# Side-chain substitutions in a nanobody against a Rokubacteria protein

The target is a carboxymuconolactone decarboxylase-like domain-containing protein from unclassified Candidatus Rokubacteria.

Target sequence: MTYGPVEGLVLRYAEQLTTRAAVDDALHAELGRHLSDREIVELAATIATANFTNRINGALAIEPER

Starting nanobody, numbered sequentially along the chain: EVKLVESGGGLVQPGGSLRLSCAASGSISGFLFIGWYRQTPGKQRDLVADIIARITTKYGDSVKGRFTISRDNTKNTVYLQMNSLKPEDTAVYYCYGIDYDLRDYWGQGTQVTVSS

A model of the two together, with the target as the first chain:
Amino acid sequence: MTYGPVEGLVLRYAEQLTTRAAVDDALHAELGRHLSDREIVELAATIATANFTNRINGALAIEPER
Amino acid sequence: EVKLVESGGGLVQPGGSLRLSCAASGSISGFLFIGWYRQTPGKQRDLVADIIARITTKYGDSVKGRFTISRDNTKNTVYLQMNSLKPEDTAVYYCYGIDYDLRDYWGQGTQVTVSS
């Protein structure tokens, strides 16, 4: 399965941000050739929101009331 | 577990139109990518169109200007409007997504046949 060039960059961006809370400057710059600055900020925000939700649910795992 | 279910495939004449639907069993906001790939026998699946992080859309070169991807968040459904269909568009069309945990999801596929 071969992703399109933009999709491949977005996947790497999501992986780095999720695992390291940071993204390589070179990767950020390459993505900037395909997405505007605003689009990249929005992409990073959506990834971070998903990470935030997952971390909170994992850290504060709450069983449903019976 | 989110499931993706395609509908709307069928037989259509060249020049015609068809709209495919992909219903998700959960929120489509949970997808980093969601969209459509297609496959002809003996070939790899090729990107038709996707929505990236609800920000932007991308299209395969052969469908630009003829196909439009869209979504309805209230119905958790992604649509592919296919216009000016050609025999070369004949394929099995798969709904496809990757969530923010980078897990793949594939629908069962729906056959589109463009023939006189």

All structures and outcomes here are computed predictions, and none has been measured in an experiment.

1. Q: The binder's CDR2 residue Ile55 rests against target Glu39, Glu42 and Leu43. Does Ile55Glu tend to improve or spoil predicted binding? A: It tends to spoil it, so the starting nanobody remains the working design. No reliable binding arrangement emerges, plausibly because the new carboxylate is repelled by the two target glutamates.

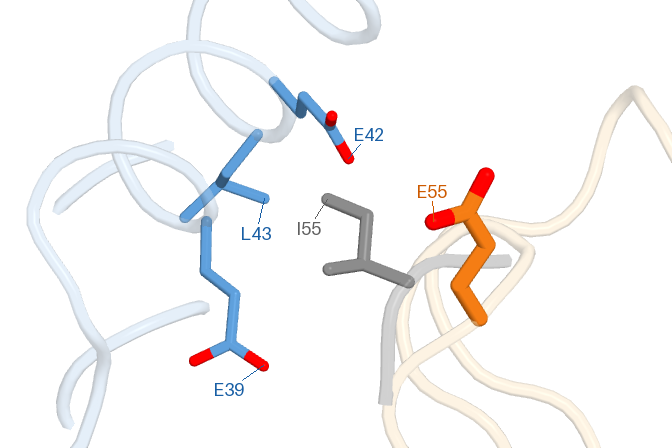
Ile55Glu, overlaid on the earlier pose, near target Glu39, Glu42 and Leu43, with the old side chain gray, the new one orange and target residues blue. In every panel, a dashed line is a polar contact in that particular model; a bond that most other predictions lack is treated as absent in the text.

2. Q: In CDR2, Asp50 lies against the similarly charged target Glu7, while Thr56 grazes target Leu35 and Glu39. Is the nanobody predicted to bind better with Asp50Tyr+Thr56Gly? A: No, worse, and neither substitution is kept. The candidate cannot be placed with confidence. Added bulk at 50 or a more flexible backbone at 56 could be responsible.

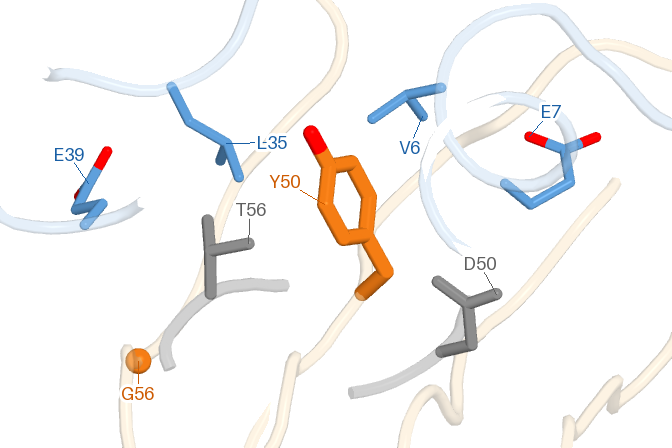
Asp50Tyr+Thr56Gly with target Val6, Glu7, Leu35 and Glu39.

3. Q: Does Thr56Ile alone, at that light contact with target Leu35 and Glu39, weaken or strengthen the modelled association? A: It strengthens it and enters the working design. Isoleucine sits firmly against both residues, and target Leu43 now meets binder Ala53 instead of Ile55. The larger, nonpolar side chain probably covers the leucine and the glutamate's carbon stem better than threonine does.

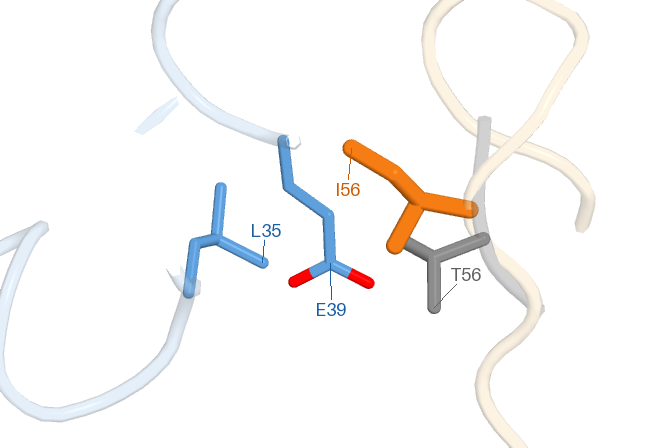
Thr56Ile with target Leu35 and Glu39.

4. Q: Tyr100 in CDR3 contacts target Thr46, Ile47 and Ala50, and hydrogen-bonds to Thr46. Is Tyr100Lys neutral for predicted binding? A: No, it is detrimental, and tyrosine stays. Lysine still reaches Thr46 and Ala50 but loses Ile47 and the hydrogen bond, while binder Leu47 picks up target Glu7. A flexible, charged chain seems a poor replacement for a ring on this largely nonpolar patch.

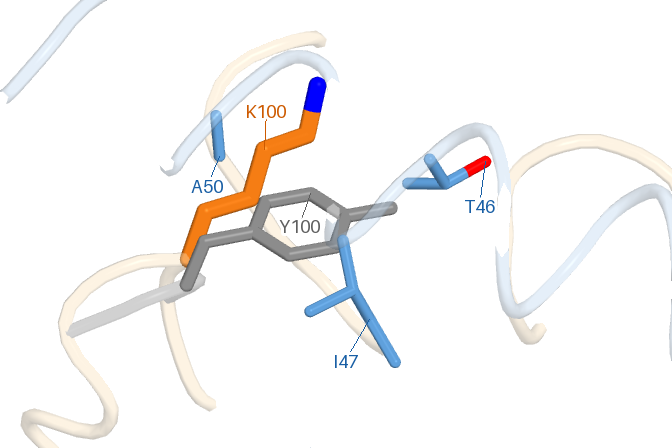
Tyr100Lys with target Thr46, Ile47 and Ala50.

5. Q: Binder Asp50 still sits close to the negative charge of target Glu7. Is Asp50Tyr by itself expected to improve or spoil binding? A: It spoils it badly and is dropped. No convincing complex forms in the model. Removing the charge pairing sounds helpful, but there may be no room here for an aromatic ring.

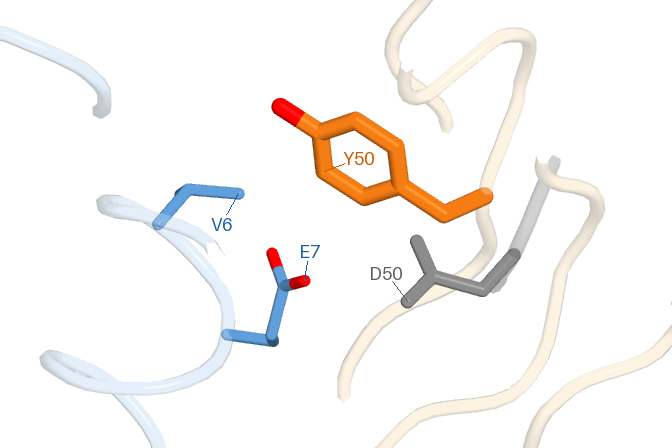
Asp50Tyr with target Val6 and Glu7.

6. Q: Binder Ile56 leans on target Leu35 and Glu39. Is predicted binding better with Ile56Asn? A: No, far worse, so isoleucine remains. Asparagine keeps the Leu35 contact and hydrogen-bonds to Glu39. Nearby, binder Ile55 gains target Glu39 and Leu43, while binder Ala53 loses Leu43. An amide must give up water to form such a bond, which may explain why it fails to compensate for a hydrophobic side chain.

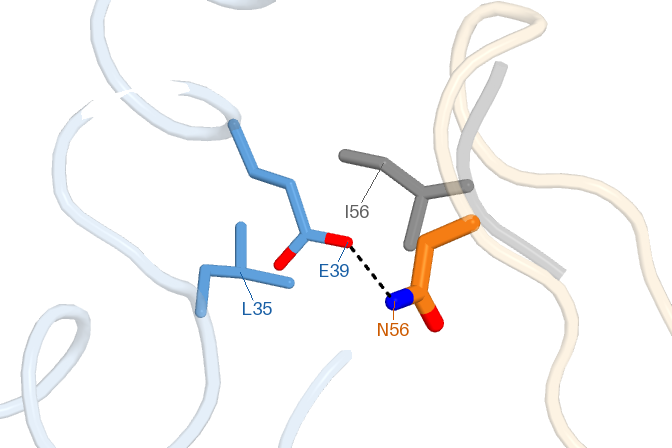
Ile56Asn with target Leu35 and Glu39.

7. Q: Binder Ile52 touches target Glu7 and Val10, and binder Tyr100 covers target Thr46, Ile47 and Ala50. Does Ile52Leu+Tyr100His weaken or strengthen the computed association? A: It weakens it greatly, and the pair is discarded. The nanobody's placement becomes uncertain. Either the shifted branch at 52 or the smaller, more polar ring at 100 could disturb the fit.

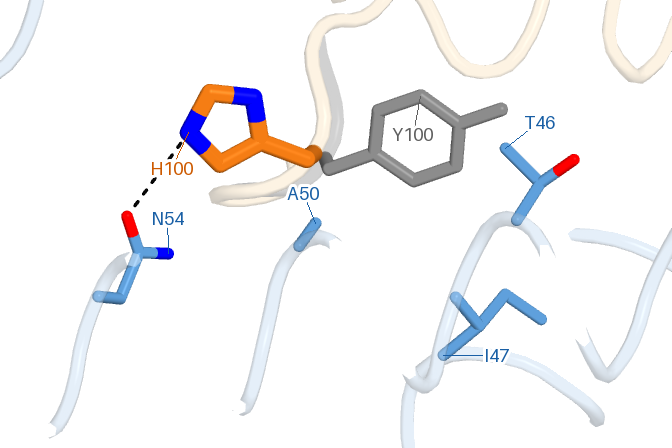
Tyr100His, one of the two substitutions, with target Thr46, Ile47, Ala50 and Asn54.

8. Q: Arg103 in CDR3 has no consistent contact with the target. Is Arg103Leu a neutral change for predicted binding? A: Yes, roughly neutral, and the working design keeps arginine. Leucine finds no steady partner either, which probably explains the indifference.

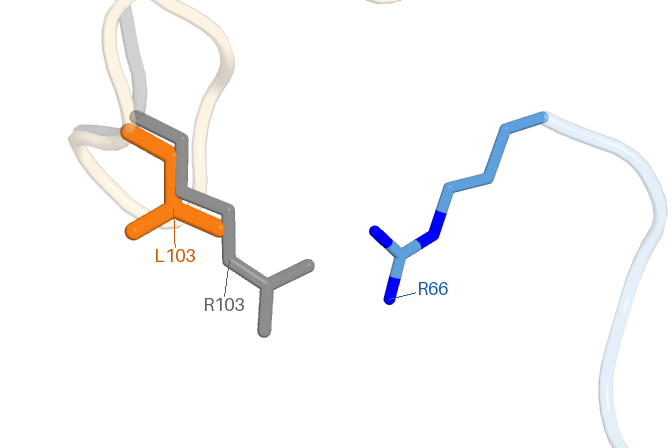
Arg103Leu with target Arg66.

9. Q: Asp50Lys reverses the charge of the binder residue lying against target Glu7. Does it tend to improve or spoil modelled binding? A: It spoils it severely, so aspartate stays. A salt bridge is conceivable on paper, but no dependable pose appears. Lysine and tyrosine are both larger than aspartate, so size may matter more than charge here, although the contacts cannot settle this.

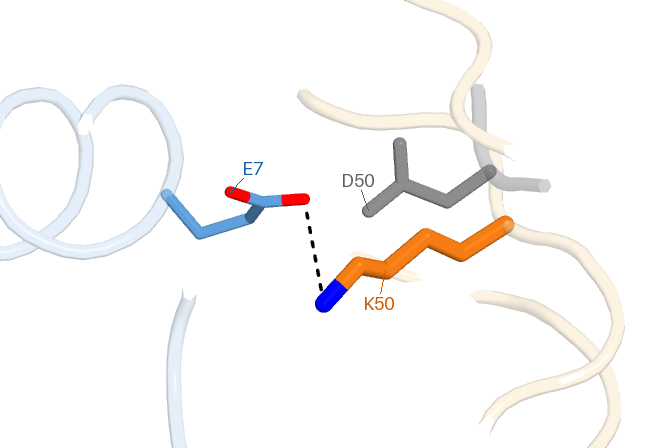
Asp50Lys with target Glu7.

10. Q: Phe33 in CDR1 lies across target Glu7, Val10 and Leu11. Is the nanobody expected to bind better with Phe33Tyr? A: No, much worse, and the substitution is left out. Tyrosine retains only Glu7. Binder Tyr37 leaves target Met1 to hydrogen-bond with Glu7, and binder Asp50 loses its contact with that glutamate. The added hydroxyl seems to suit the hydrophobic patch poorly, rearranging its surroundings.

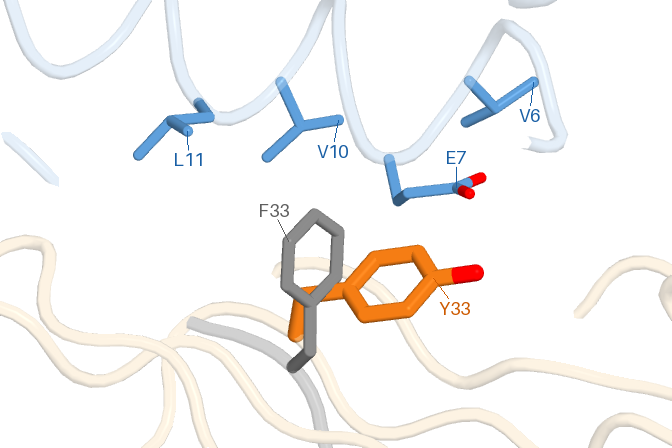
Phe33Tyr with target Val6, Glu7, Val10 and Leu11.

11. Q: Binder Ile52 meets target Glu7 and Val10, while Ile98 in CDR3 meets target Tyr3 and Leu11. Does Ile52His+Ile98Phe weaken or strengthen the predicted association? A: It weakens it sharply, and both isoleucines stay. The model offers no trustworthy arrangement. Rigid rings may fit poorly where branched chains sit, but the two effects cannot be separated.

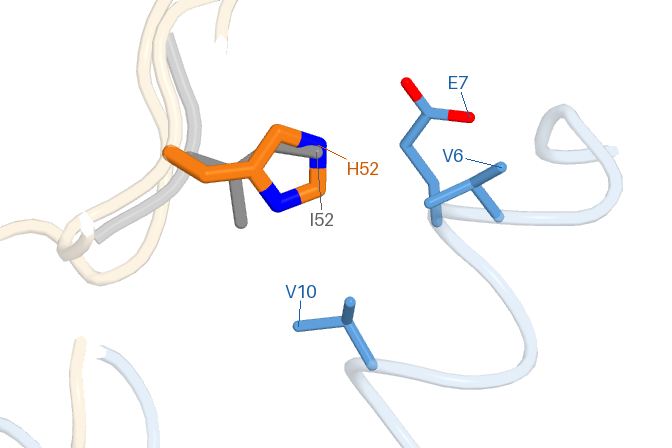
Ile52His, overlaid on the earlier pose, with target Val6, Glu7 and Val10.

12. Q: Phe33Asn replaces the binder's ring over target Glu7, Val10 and Leu11 with a small amide. Is it neutral for computed binding? A: No, it is highly detrimental and is set aside. The candidate has no well-defined position on the target. As with tyrosine, a polar group seems unwelcome beside Val10 and Leu11.

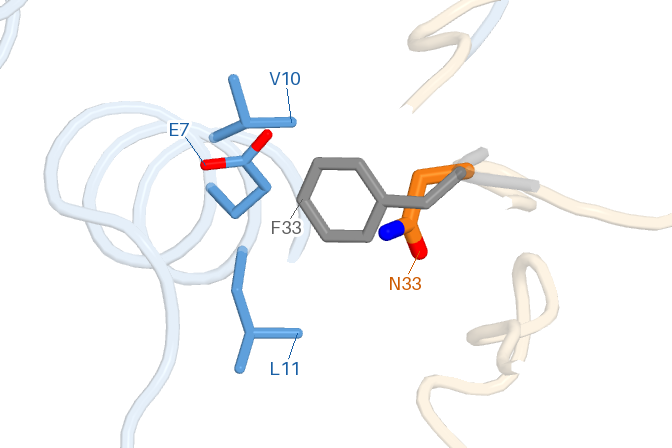
Phe33Asn with target Glu7, Val10 and Leu11.

13. Q: At the same contact with target Glu7, Val10 and Leu11, does Phe33Ile tend to improve or spoil predicted binding? A: It tends to improve it, and joins Thr56Ile in the working design. Isoleucine preserves all three contacts, and binder framework residue Arg45 now reaches target Met1. Together, the variants suggest that position 33 needs a fully nonpolar side chain, which need not be aromatic.

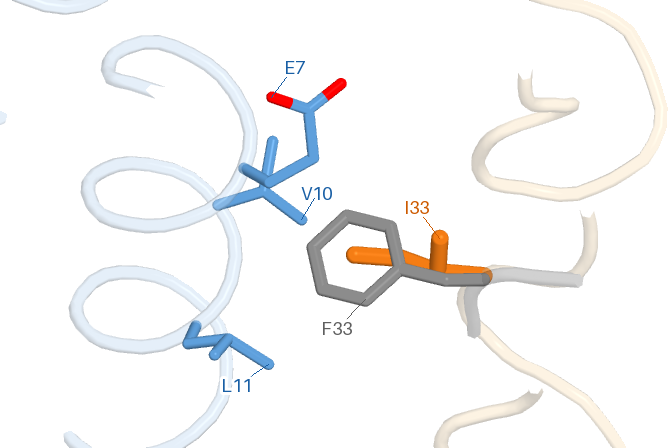
Phe33Ile with target Glu7, Val10 and Leu11.

14. Q: Leu32 in CDR1 touches target Val10, and Ala53 in CDR2 nestles against target Leu43 and Thr46. Is modelled binding better with Leu32Ile+Ala53Leu? A: No, far worse, and neither is adopted. No credible docking results. Leucine may overfill the alanine's space, though the changed shape at 32 could also contribute.

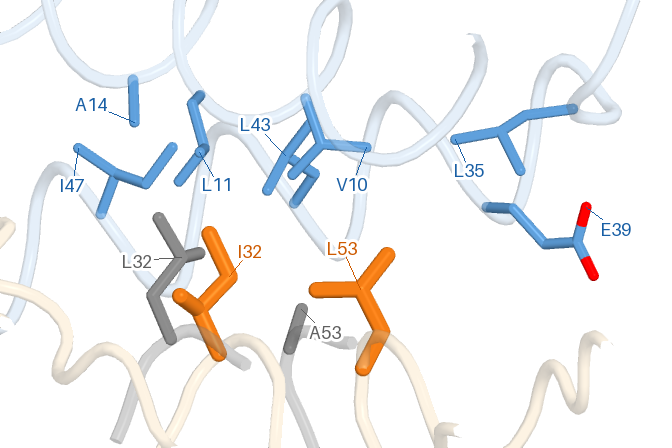
Leu32Ile+Ala53Leu with target residues including Val10, Leu11, Leu43 and Ile47.

15. Q: Binder Leu32 contacts target Val10, and binder Tyr100 spans target Thr46, Ile47 and Ala50. Does Leu32Ala+Tyr100Leu weaken or strengthen the predicted association? A: It weakens it greatly, leaving the working design unchanged. The complex is too uncertain to read contacts from. Both substitutions shrink a side chain, so lost packing at either site is a plausible cause.

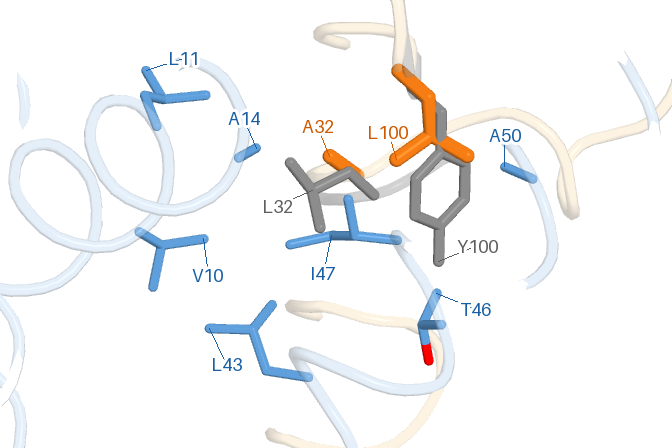
Leu32Ala+Tyr100Leu with target residues including Val10, Thr46, Ile47 and Ala50.

16. Q: Arg54 in CDR2 only brushes target Glu42 and Thr46, while binder Tyr100 hydrogen-bonds to Thr46 and also touches Ile47 and Ala50. Is Arg54Phe+Tyr100Phe neutral for predicted binding? A: No, it is beneficial, and both are carried forward. Phe54 settles against target Thr46, and Phe100 keeps Thr46 and Ala50. The Ile47 contact and the tyrosine's hydrogen bond disappear, as does a hydrogen bond between binder Asp101 and target Asn54. Nonpolar packing around Thr46 may outweigh these losses, but neither substitution can be credited alone.

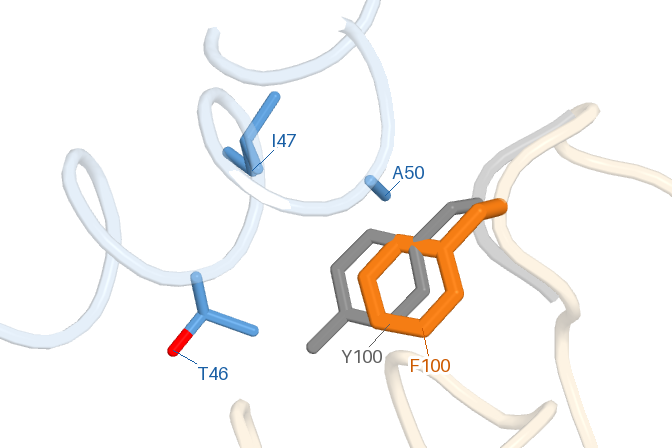
Tyr100Phe, one of the two substitutions, with target Thr46, Ile47 and Ala50.

The best design overall carries Phe33Ile+Arg54Phe+Thr56Ile+Tyr100Phe. It is predicted to bind far better than the starting nanobody, with moderate confidence in the modelled interface.

Final sequence: EVKLVESGGGLVQPGGSLRLSCAASGSISGFLIIGWYRQTPGKQRDLVADIIAFIITKYGDSVKGRFTISRDNTKNTVYLQMNSLKPEDTAVYYCYGIDFDLRDYWGQGTQVTVSS

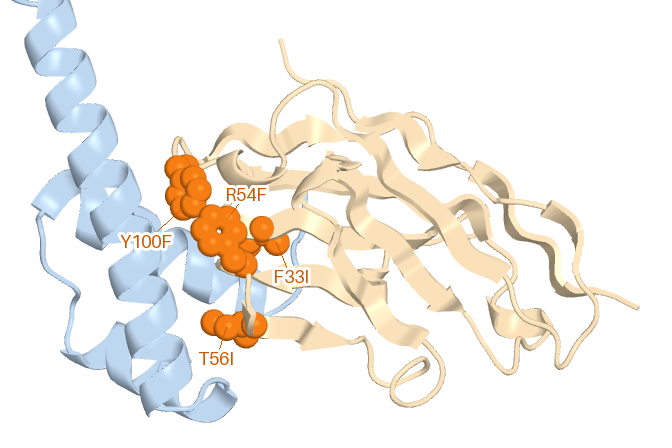
The final complex, with the target pale blue, the binder pale orange and the side chains that differ from the start as orange spheres.

What does this target want from a binder? The predictions favor nonpolar side chains on two surfaces. On the first, around target Tyr3, Glu7, Val10 and Leu11, the binder uses Leu32, Ile33, Ile52 and Ile98, with isoleucine the best residue tried at 33. Binder Tyr37, Arg45 and Trp106 gather around target Met1.

On the second surface, the predictions favor binder Ile56 against target Leu35 and Glu39, and the Phe54 and Phe100 pair around target Thr46. They support keeping Ile55 beside target Glu42 and, more tentatively, a small residue at binder position 53. Hydrogen bonds supplement this packing: binder Tyr37 and Lys58 reach the target backbone at Gly4 and His34, respectively, and binder Asp104 reaches target Tyr3.

In the binder, the predictions argue against tyrosine or asparagine at 33, asparagine at 56, glutamate at 55 and lysine at 100. They also favor Asp50 over tyrosine or lysine, despite its closeness to the like charge of target Glu7.